Our starting design is a 116-residue nanobody, modelled against the strands and loops of a HicB family antitoxin from a type II toxin-antitoxin system of Gallionellaceae. Every structure and binding verdict here comes from computation, not experiment.

Target: MKTYDYAFRFTKEGDGWVITCRDLAEAISQAEAGEDRIEIAEGCLQAALESRIRDNEPLPIASKQRRGEVIISPPAATAAKGALYDAMREAGISKVELARKLGIDEKEVRRMLDAGHGTKLPRIAEAVEALGRHLHIALA

Starting binder: EVQLVESGGGLVQAGGSLRLSCAASGSLSSIDIMGWYRQAPGKQRVVVASILSTGSTYYSNSVKGRFTISRDNAKNTVYLQMNSLKPEDTAVYYCWLVTSDFGFYWGQGTQVTVSS

Predicted structure:
């Protein structure tokens, strides 16, 4: 079972923090004194996953949390889109092929994966099920 | 104590190439992430590229396709091959790294100047 939570590091620098993730080279940011470093890390993770989906790059399996790291979760919609994306990659199925399976236009499949488009969860779950997988929701 | 020694900066004409290198020495835990920032006059420092110990890389949009980051884990050294340089690439370039024990270190920087 794959999750889209990643362990992040907050390393002090001056009055602020450097924010990094061992699994995502692009997930680097900083928080100044008084800024909410967890919120910044969440945005950083969201941007990294969305960029990889857009650019057809792998979403890595998260490393186990080390002592001192903090588990960061992306928005639920981002995780759901990541799951669909991973299911397509595992199946070796293009957006065109998935559109055929679902009986819809390829443009609609592109929207499902598009960060700027608010696709409803049942639509994403239906697409995942068409690929022979299941979307599970858990409360941590 | 950890030291980062940068080299390879200089003056180059637009369209030219430079290769930056940065060697880390001293009492280091394993290095999880290495990378490069740059800072142009009057601007905030920005990430240029980073590389994980696994070899996975990131590039900012402004350098993607022109710059290549690499690392030699045995030498604790990170490189930045900069091709097709533009005047906009003019900045002080800083290497940085994050160790497995949450150390963050960065160097003194090396000037890169790209003339038109």
């Amino acid at each position: 079972m794959k999750t889209y939570d990643y362990a992040f590091r907050f390393t002090k620098e001056g009055d602020g923090w450097v924010i990094t993730c061992r699994d995502l080279a692009e997930a680097i940011s900083q928080a100044e004194a008084g800024e909410d470093r967890i919120e910044i890390a969440e945005g950083c993770l969201q941007a990294a996953l969305e960029s990889r989906i857009r650019d057809n790059e792998p979403l890595p399996i998260a490393s186990k949390q080390r002592r001192g790291e903090v588990i960061i979760s992306p928005p639920a919609a981002t995780a759901a889109k990541g799951a669909l994306y991973d299911a397509m990659r595992e199946a070796g199925i293009s957006k065109v092929e998935l559109a055929r399976k679902l009986g819809i236009d390829e443009k609609e499949v592109r929207r499902m994966l598009d960060a700027g488009h608010g696709t409803k969860l049942p639509r994403i779950a239906e697409a995942v099920e068409a690929l022979g997988r299941h979307l599970h929701i858990a409360l941590a | 104590e950890v030291q980062l020694v940068e080299s390879g900066g200089g003056l180059v004409q637009a369209g030219g190439s430079l290769r930056l290198s940065c060697a880390a020495s001293g009492s280091l835990s394993s290095i999880d992430i290495m990378g490069w920032y740059r800072q142009a006059p009057g601007k905030q420092r920005v990430v240029v590229a980073s590389i994980l110990s696994t070899g996975s890389t990131y590039y900012s949009n402004s350098v993607k396709g022109r710059f290549t980051i690499s690392r030699d884990n045995a030498k604790n050294t990170v490189y930045l091959q900069m091709n097709s340089l533009k005047p906009e690439d003019t900045a002080v370039y800083y290497c940085w790294l994050v160790t497995s024990d949450f150390g963050f270190y960065w160097g003194q920087g090396t000037q890169v100047t790209v003339s038109s």

Numbering is sequential along each chain. In the binder's CDR1, Asp32 forms salt bridges with target Arg9 and Arg66, and Ile33 rests on Thr20. CDR2 covers the target's Arg22 to Glu26 loop. In CDR3, the Thr99 backbone hydrogen-bonds to target Arg9, while Phe102 and Phe104 lie along the same strand. Binder Val47 and Trp96 meet target Ile28, framework Arg45 and Trp106 hold target Glu13, and framework Lys64 pairs with target Asp55. Each trial alters the best binder so far, the parent sequence.

What verdict would you give Ile33Asn/Tyr58His/Val98Asp? Unfavourable; predicted binding drops sharply. Ile33 lay against target Thr20, Tyr58 against Ala25 and Glu26, and Val98 just reached Arg9 and Thr20. The variant cannot be placed reliably. Two polar groups near target Thr20 may be costly to bury, but no substitution can be blamed alone.

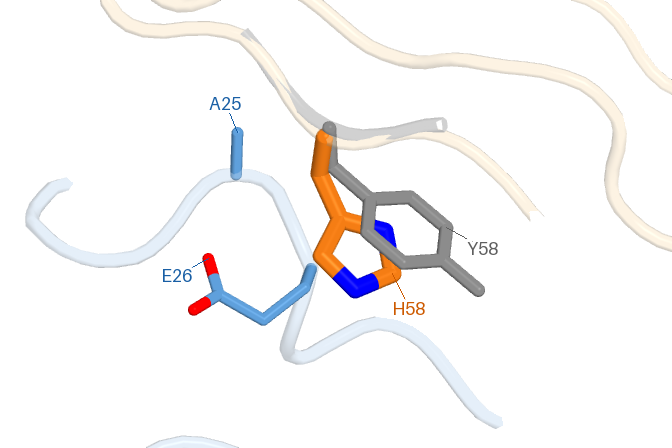
Tyr58His overlaid on the parent pose near target Ala25 and Glu26, with the old side chain gray, the new one orange and target residues blue. The close-ups each come from a single predicted structure, whose polar contacts are dashed; a bond that most other predictions lack is treated as absent in the text.

Does the binder bind better with Asp32Trp/Leu52Tyr/Trp96Met? No, it is predicted to be far worse, with no dependable pose. Tryptophan cannot replace Asp32's salt bridges, tyrosine may crowd the target loop where Leu52 sat, and methionine removes a broad ring from target Ile28. Any of these could matter.

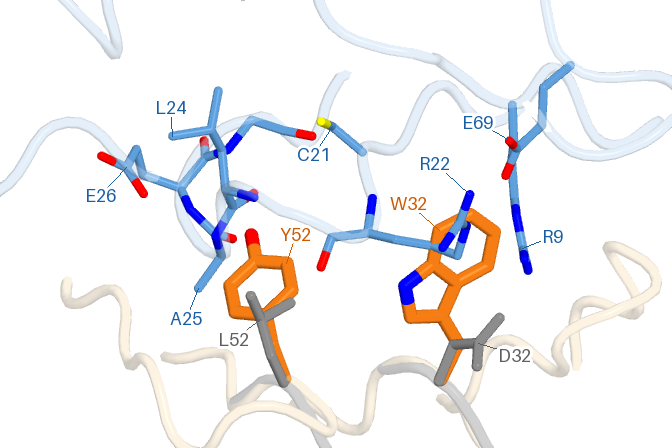
Leu52Tyr and Asp32Trp overlaid on the parent pose, near target Arg9, Arg22 and Ala25.

Would Ser56Asn/Gly103Pro/Phe104Tyr give the target a stronger partner? No, a much weaker one is predicted, and its placement is uncertain. Ser56 only grazed target Ala25 and Arg52, and Gly103 grazed Thr11, whereas Phe104 covered Thr11, Glu13 and Val18. Proline may distort CDR3, or the added hydroxyl may fit poorly.

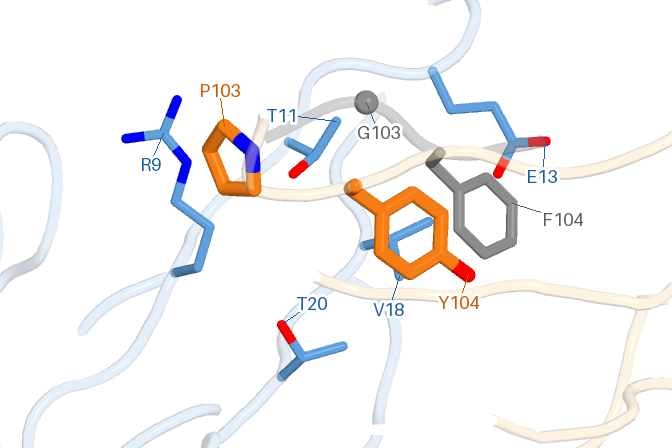
Phe104Tyr and Gly103Pro beside target Thr11, Glu13 and Val18.

Does the Ser50Thr/Leu52Ile/Tyr58His variant lose affinity? No, it gains predicted affinity and becomes the parent sequence. Position 50 trades a hydrogen bond to the backbone of target Ala25 for packing against that residue. Leu52 touched target Arg22 through Ala25, while Ile52 touches only Asp23 and Ala25. His58 keeps tyrosine's partners. The beta-branched threonine and isoleucine may fit this loop more snugly, though the contacts do not clearly explain the gain.

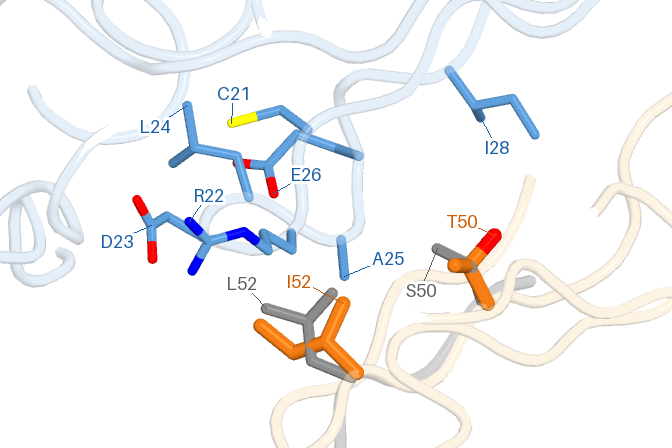
Leu52Ile and Ser50Thr along the target loop from Cys21 to Glu26.

After Ile33Asn, does the binder bind more or less avidly? Much more avidly, the model suggests, and Asn33 joins the parent sequence. Isoleucine leaned on target Thr20 and Arg22; asparagine instead hydrogen-bonds to the backbone of target Cys21. Its amide probably satisfies a polar group that a hydrocarbon could only cover. Notice that this same substitution belonged to the losing first trial: a poor combination can conceal a useful member.

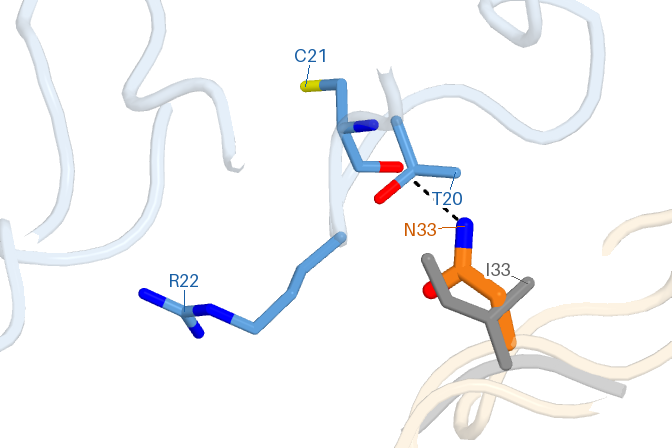
Ile33Asn beside target Thr20, Cys21 and Arg22.

How would you judge the reversal His58Tyr? Neutral; predicted binding is essentially flat, so His58 stays. Either ring lies against target Ala25 and Glu26. This suggests that the earlier CDR2 gain owed more to position 50, position 52 or both.

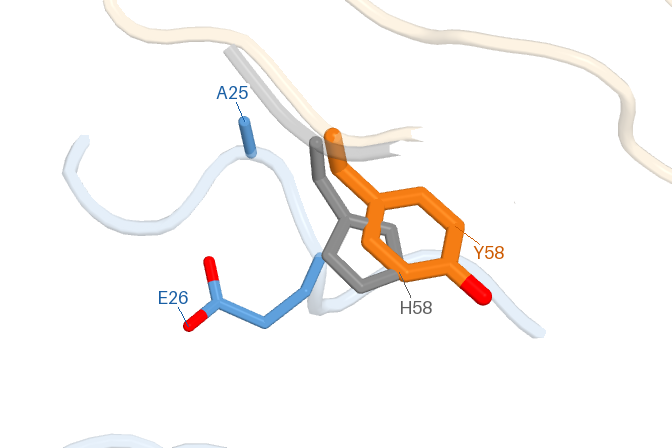
His58Tyr against target Ala25 and Glu26.

Is binding better with Asn33Tyr/His58Tyr/Val98Asp? No, it is computed to be far worse. Yet Tyr33 hydrogen-bonds to the target backbone at Leu24, Ala25 and Ala27, and Asp98 turns valine's marginal contacts into a salt bridge with target Arg9 and a hydrogen bond to Thr20. Tyr58 keeps the same partners. However, the bond to target Cys21 disappears, and binder Phe104 loses its contact with target Glu13. Those losses, or the cost of burying aspartate, may outweigh the new bonds.

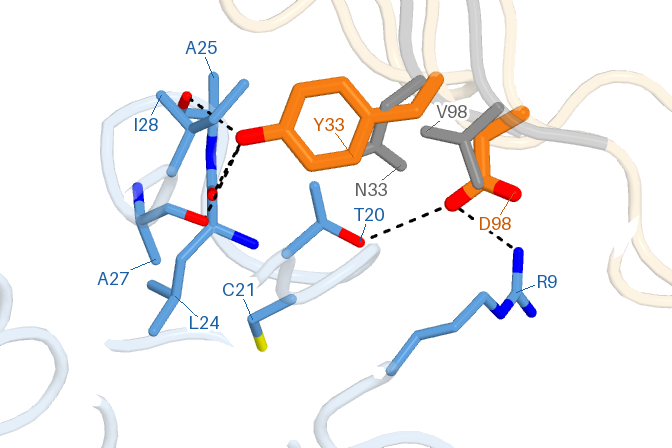
Asn33Tyr and Val98Asp among target Arg9, Thr20, Cys21 and Ala25.

Could Asp32Gly/Phe102Pro/Phe104Ile make a stronger partner than the parent sequence? No, we expect a far weaker one, and no trustworthy pose emerges. Glycine abandons both salt bridges. The binder also loses the ring lying on target Arg9, Gly68 and Glu69 and the ring lying on Thr11, Glu13 and Val18, so several supports probably fail together.

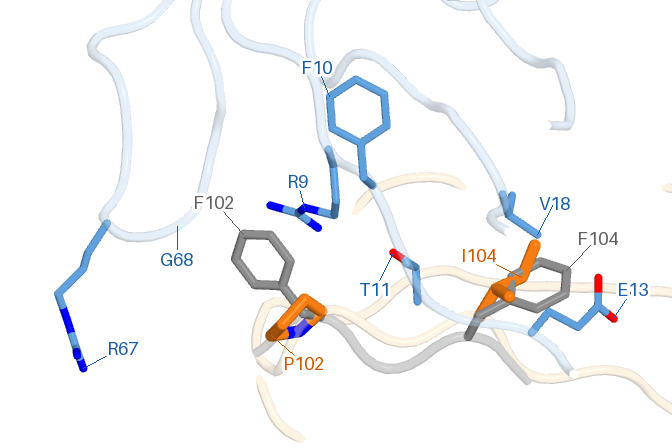
Phe102Pro and Phe104Ile overlaid on the parent pose, near target Arg9, Thr11, Val18 and Gly68.

Does Ile52Val/Phe102Ile/Phe104Leu cost affinity? Yes, much predicted affinity is lost. Val52 keeps target Ala25 but exchanges Asp23 for Arg22. Ile102 no longer reaches target Glu69, nor Leu104 target Glu13, although binder Trp106 now packs there. All three side chains remain hydrophobic, which suggests that size and shape matter too.

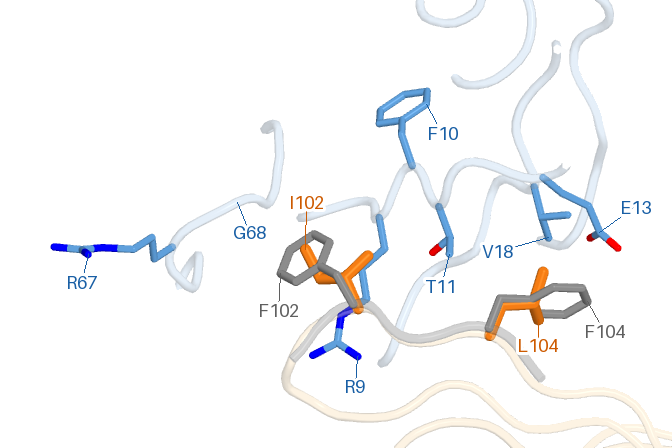
Phe102Ile and Phe104Leu beside target Arg9, Thr11, Glu13 and Val18.

With Phe102Glu/Gly103Phe/Phe104Gly, is the target held more or less avidly? Far less avidly, by prediction. Glu102 loses target Glu69 but stays on Arg9 and Gly68, hydrogen-bonding to the latter's backbone. Phe103 and Gly104 merely brush target Thr11. Moving the ring one position along apparently fails to replace Phe104's packing.

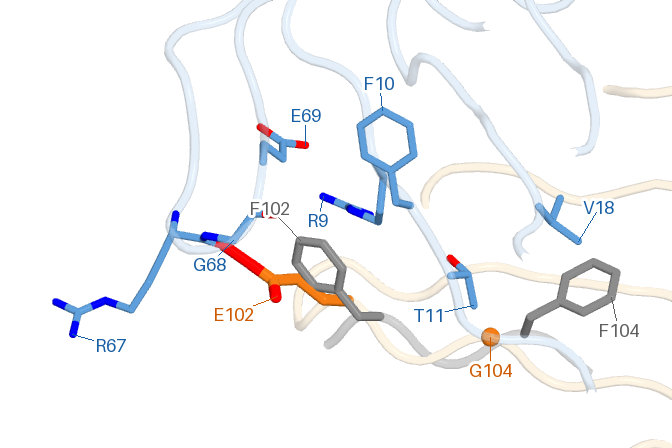
Phe102Glu and Phe104Gly beside target Arg9, Thr11, Val18 and Gly68.

What is your verdict on Ile52Trp? Unfavourable; modelled binding falls steeply, leaving no reliable pose. Isoleucine fitted against target Asp23 and Ala25, and the much larger indole probably has no room beside that loop. The earlier loss involving Tyr52 is consistent with this reading.

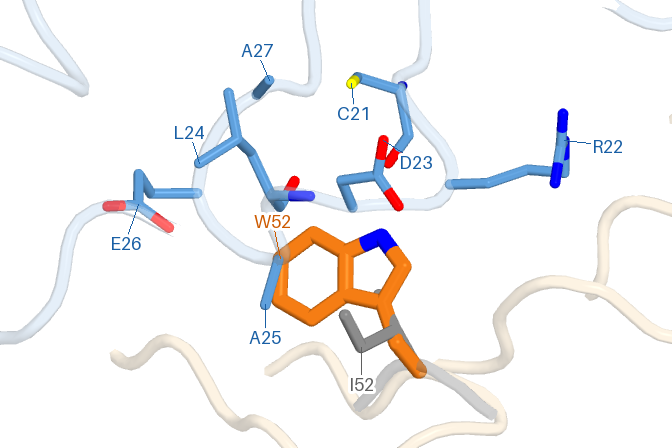
Ile52Trp overlaid on the parent pose, along target Cys21 to Ala27.

Does the nanobody bind better with Asn33Ala/Thr50Val/Phe102Trp? No, the prediction is far worse, and the new contacts are uncertain. Alanine cannot make the side-chain bond to target Cys21, valine removes a hydroxyl near target Ala25, and tryptophan adds bulk by target Arg9. Losing Asn33 is a plausible cause, though this trial does not isolate it.

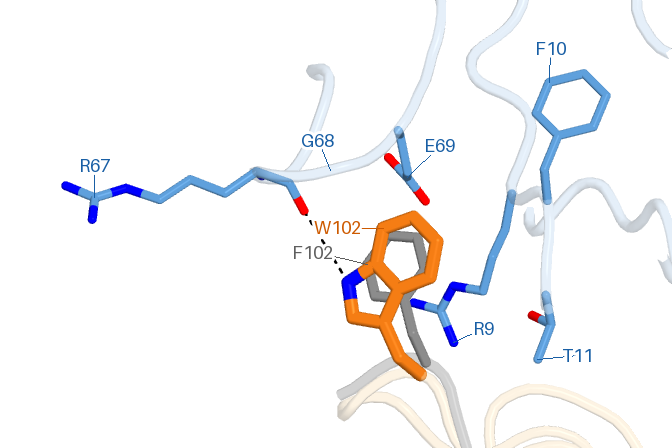
Phe102Trp near target Arg9, Gly68 and Glu69.

Would you expect Phe102Gln to give the target a stronger partner? No, the model finds a roughly equivalent one, and Phe102 stays. Glutamine gives up target Glu69, keeps Arg9 and Gly68, and adds hydrogen bonds to the backbone of Arg67 and Gly68. Polar contacts seem able to stand in for this ring. That shifts suspicion toward position 104 in the trials that replaced both phenylalanines.

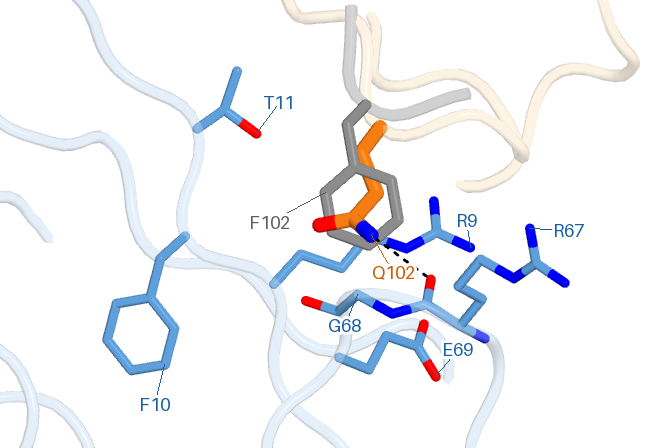
Phe102Gln near target Arg9, Arg67 and Gly68.

Does the Asp32Gly/Gly103Pro/Phe104Tyr variant lose affinity? Yes, the predicted loss is large, with no convincing placement. The charge facing target Arg9 and Arg66 is gone, proline constrains the binder near target Thr11, and the ring over target Val18 gains a hydroxyl. Gly103Pro/Phe104Tyr has now appeared in two losing variants, each time with another substitution.

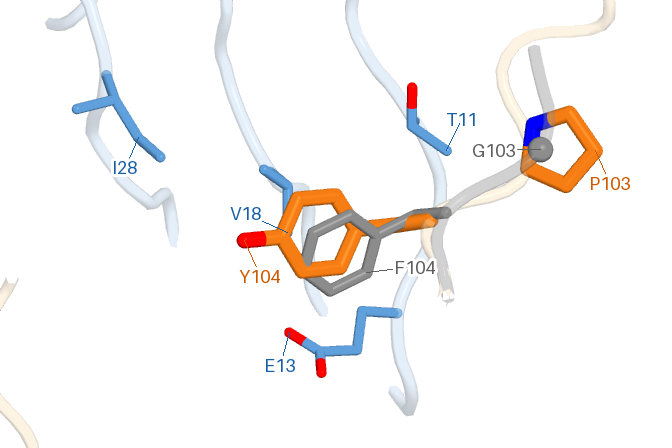
Phe104Tyr and Gly103Pro overlaid on the parent pose, near target Thr11, Glu13 and Val18.

After Val98Tyr/Ser100Tyr/Phe102Ser, is binding more or less avid? Much less avid in the model, which settles on no clear pose. Val98 skimmed target Arg9, Thr11 and Thr20, and Ser100 skimmed Arg9 and Arg66. Light contact need not mean spare room: two tyrosines may crowd these target arginines, while serine probably gives up much of Phe102's packing.

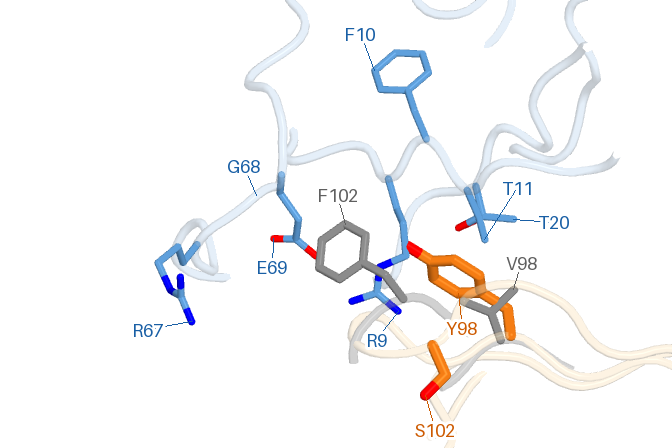
Phe102Ser and Val98Tyr overlaid on the parent pose, near target Arg9, Thr20 and Gly68.

What verdict does Asp32Asn deserve? Unfavourable; computed binding goes down sharply, and the variant cannot be positioned with confidence. Aspartate paired with target Arg9 and Arg66 and rested against Arg22. Asparagine has nearly the same shape but no charge, so the negative charge is very likely what this cluster of arginines needs.

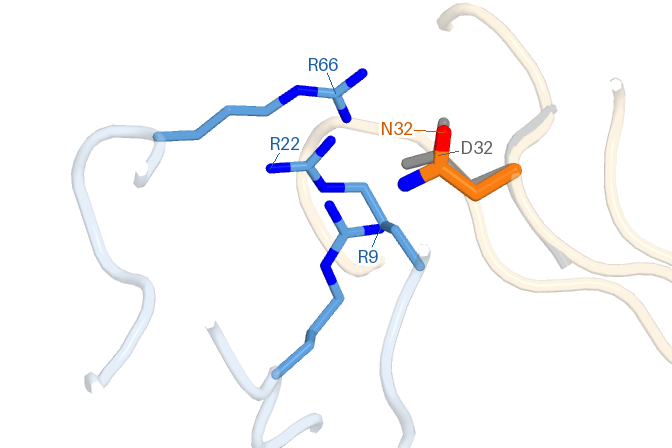
Asp32Asn overlaid on the parent pose, among target Arg9, Arg22 and Arg66.

The best design overall carries Ile33Asn/Ser50Thr/Leu52Ile/Tyr58His. It is predicted to bind far better than the start, with a confidently modelled interface.

Final binder: EVQLVESGGGLVQAGGSLRLSCAASGSLSSIDNMGWYRQAPGKQRVVVATIISTGSTHYSNSVKGRFTISRDNAKNTVYLQMNSLKPEDTAVYYCWLVTSDFGFYWGQGTQVTVSS

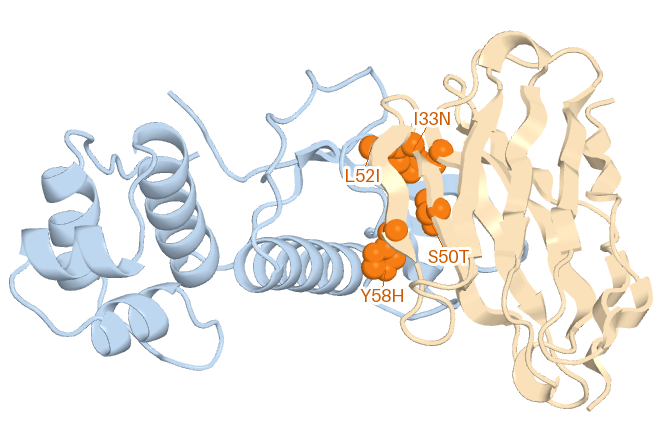
The final complex, with the target pale blue, the binder pale orange and side chains that differ from the start as orange spheres.

So what does this target want? Most clearly, the predictions favour two features of the binder's CDR1: a negative charge at 32 for target Arg9 and Arg66, and a compact amide at 33 for the backbone of target Cys21. In CDR2 they favour Thr50 and Ile52 together against target Ala25, with either histidine or tyrosine at 58. In CDR3, position 102 accepts phenylalanine or glutamine, while Phe104 appears worth keeping over target Thr11, Glu13 and Val18, although it is never changed alone. The binder's contacts with target Ile28, through Val47 and Trp96, and with target Glu13, through Arg45 and Trp106, persist in the best design. The predictions argue against neutralising position 32 or putting a bulky ring at 52 and, less certainly, against aspartate or tyrosine at 98, proline at 103 and smaller side chains at 104.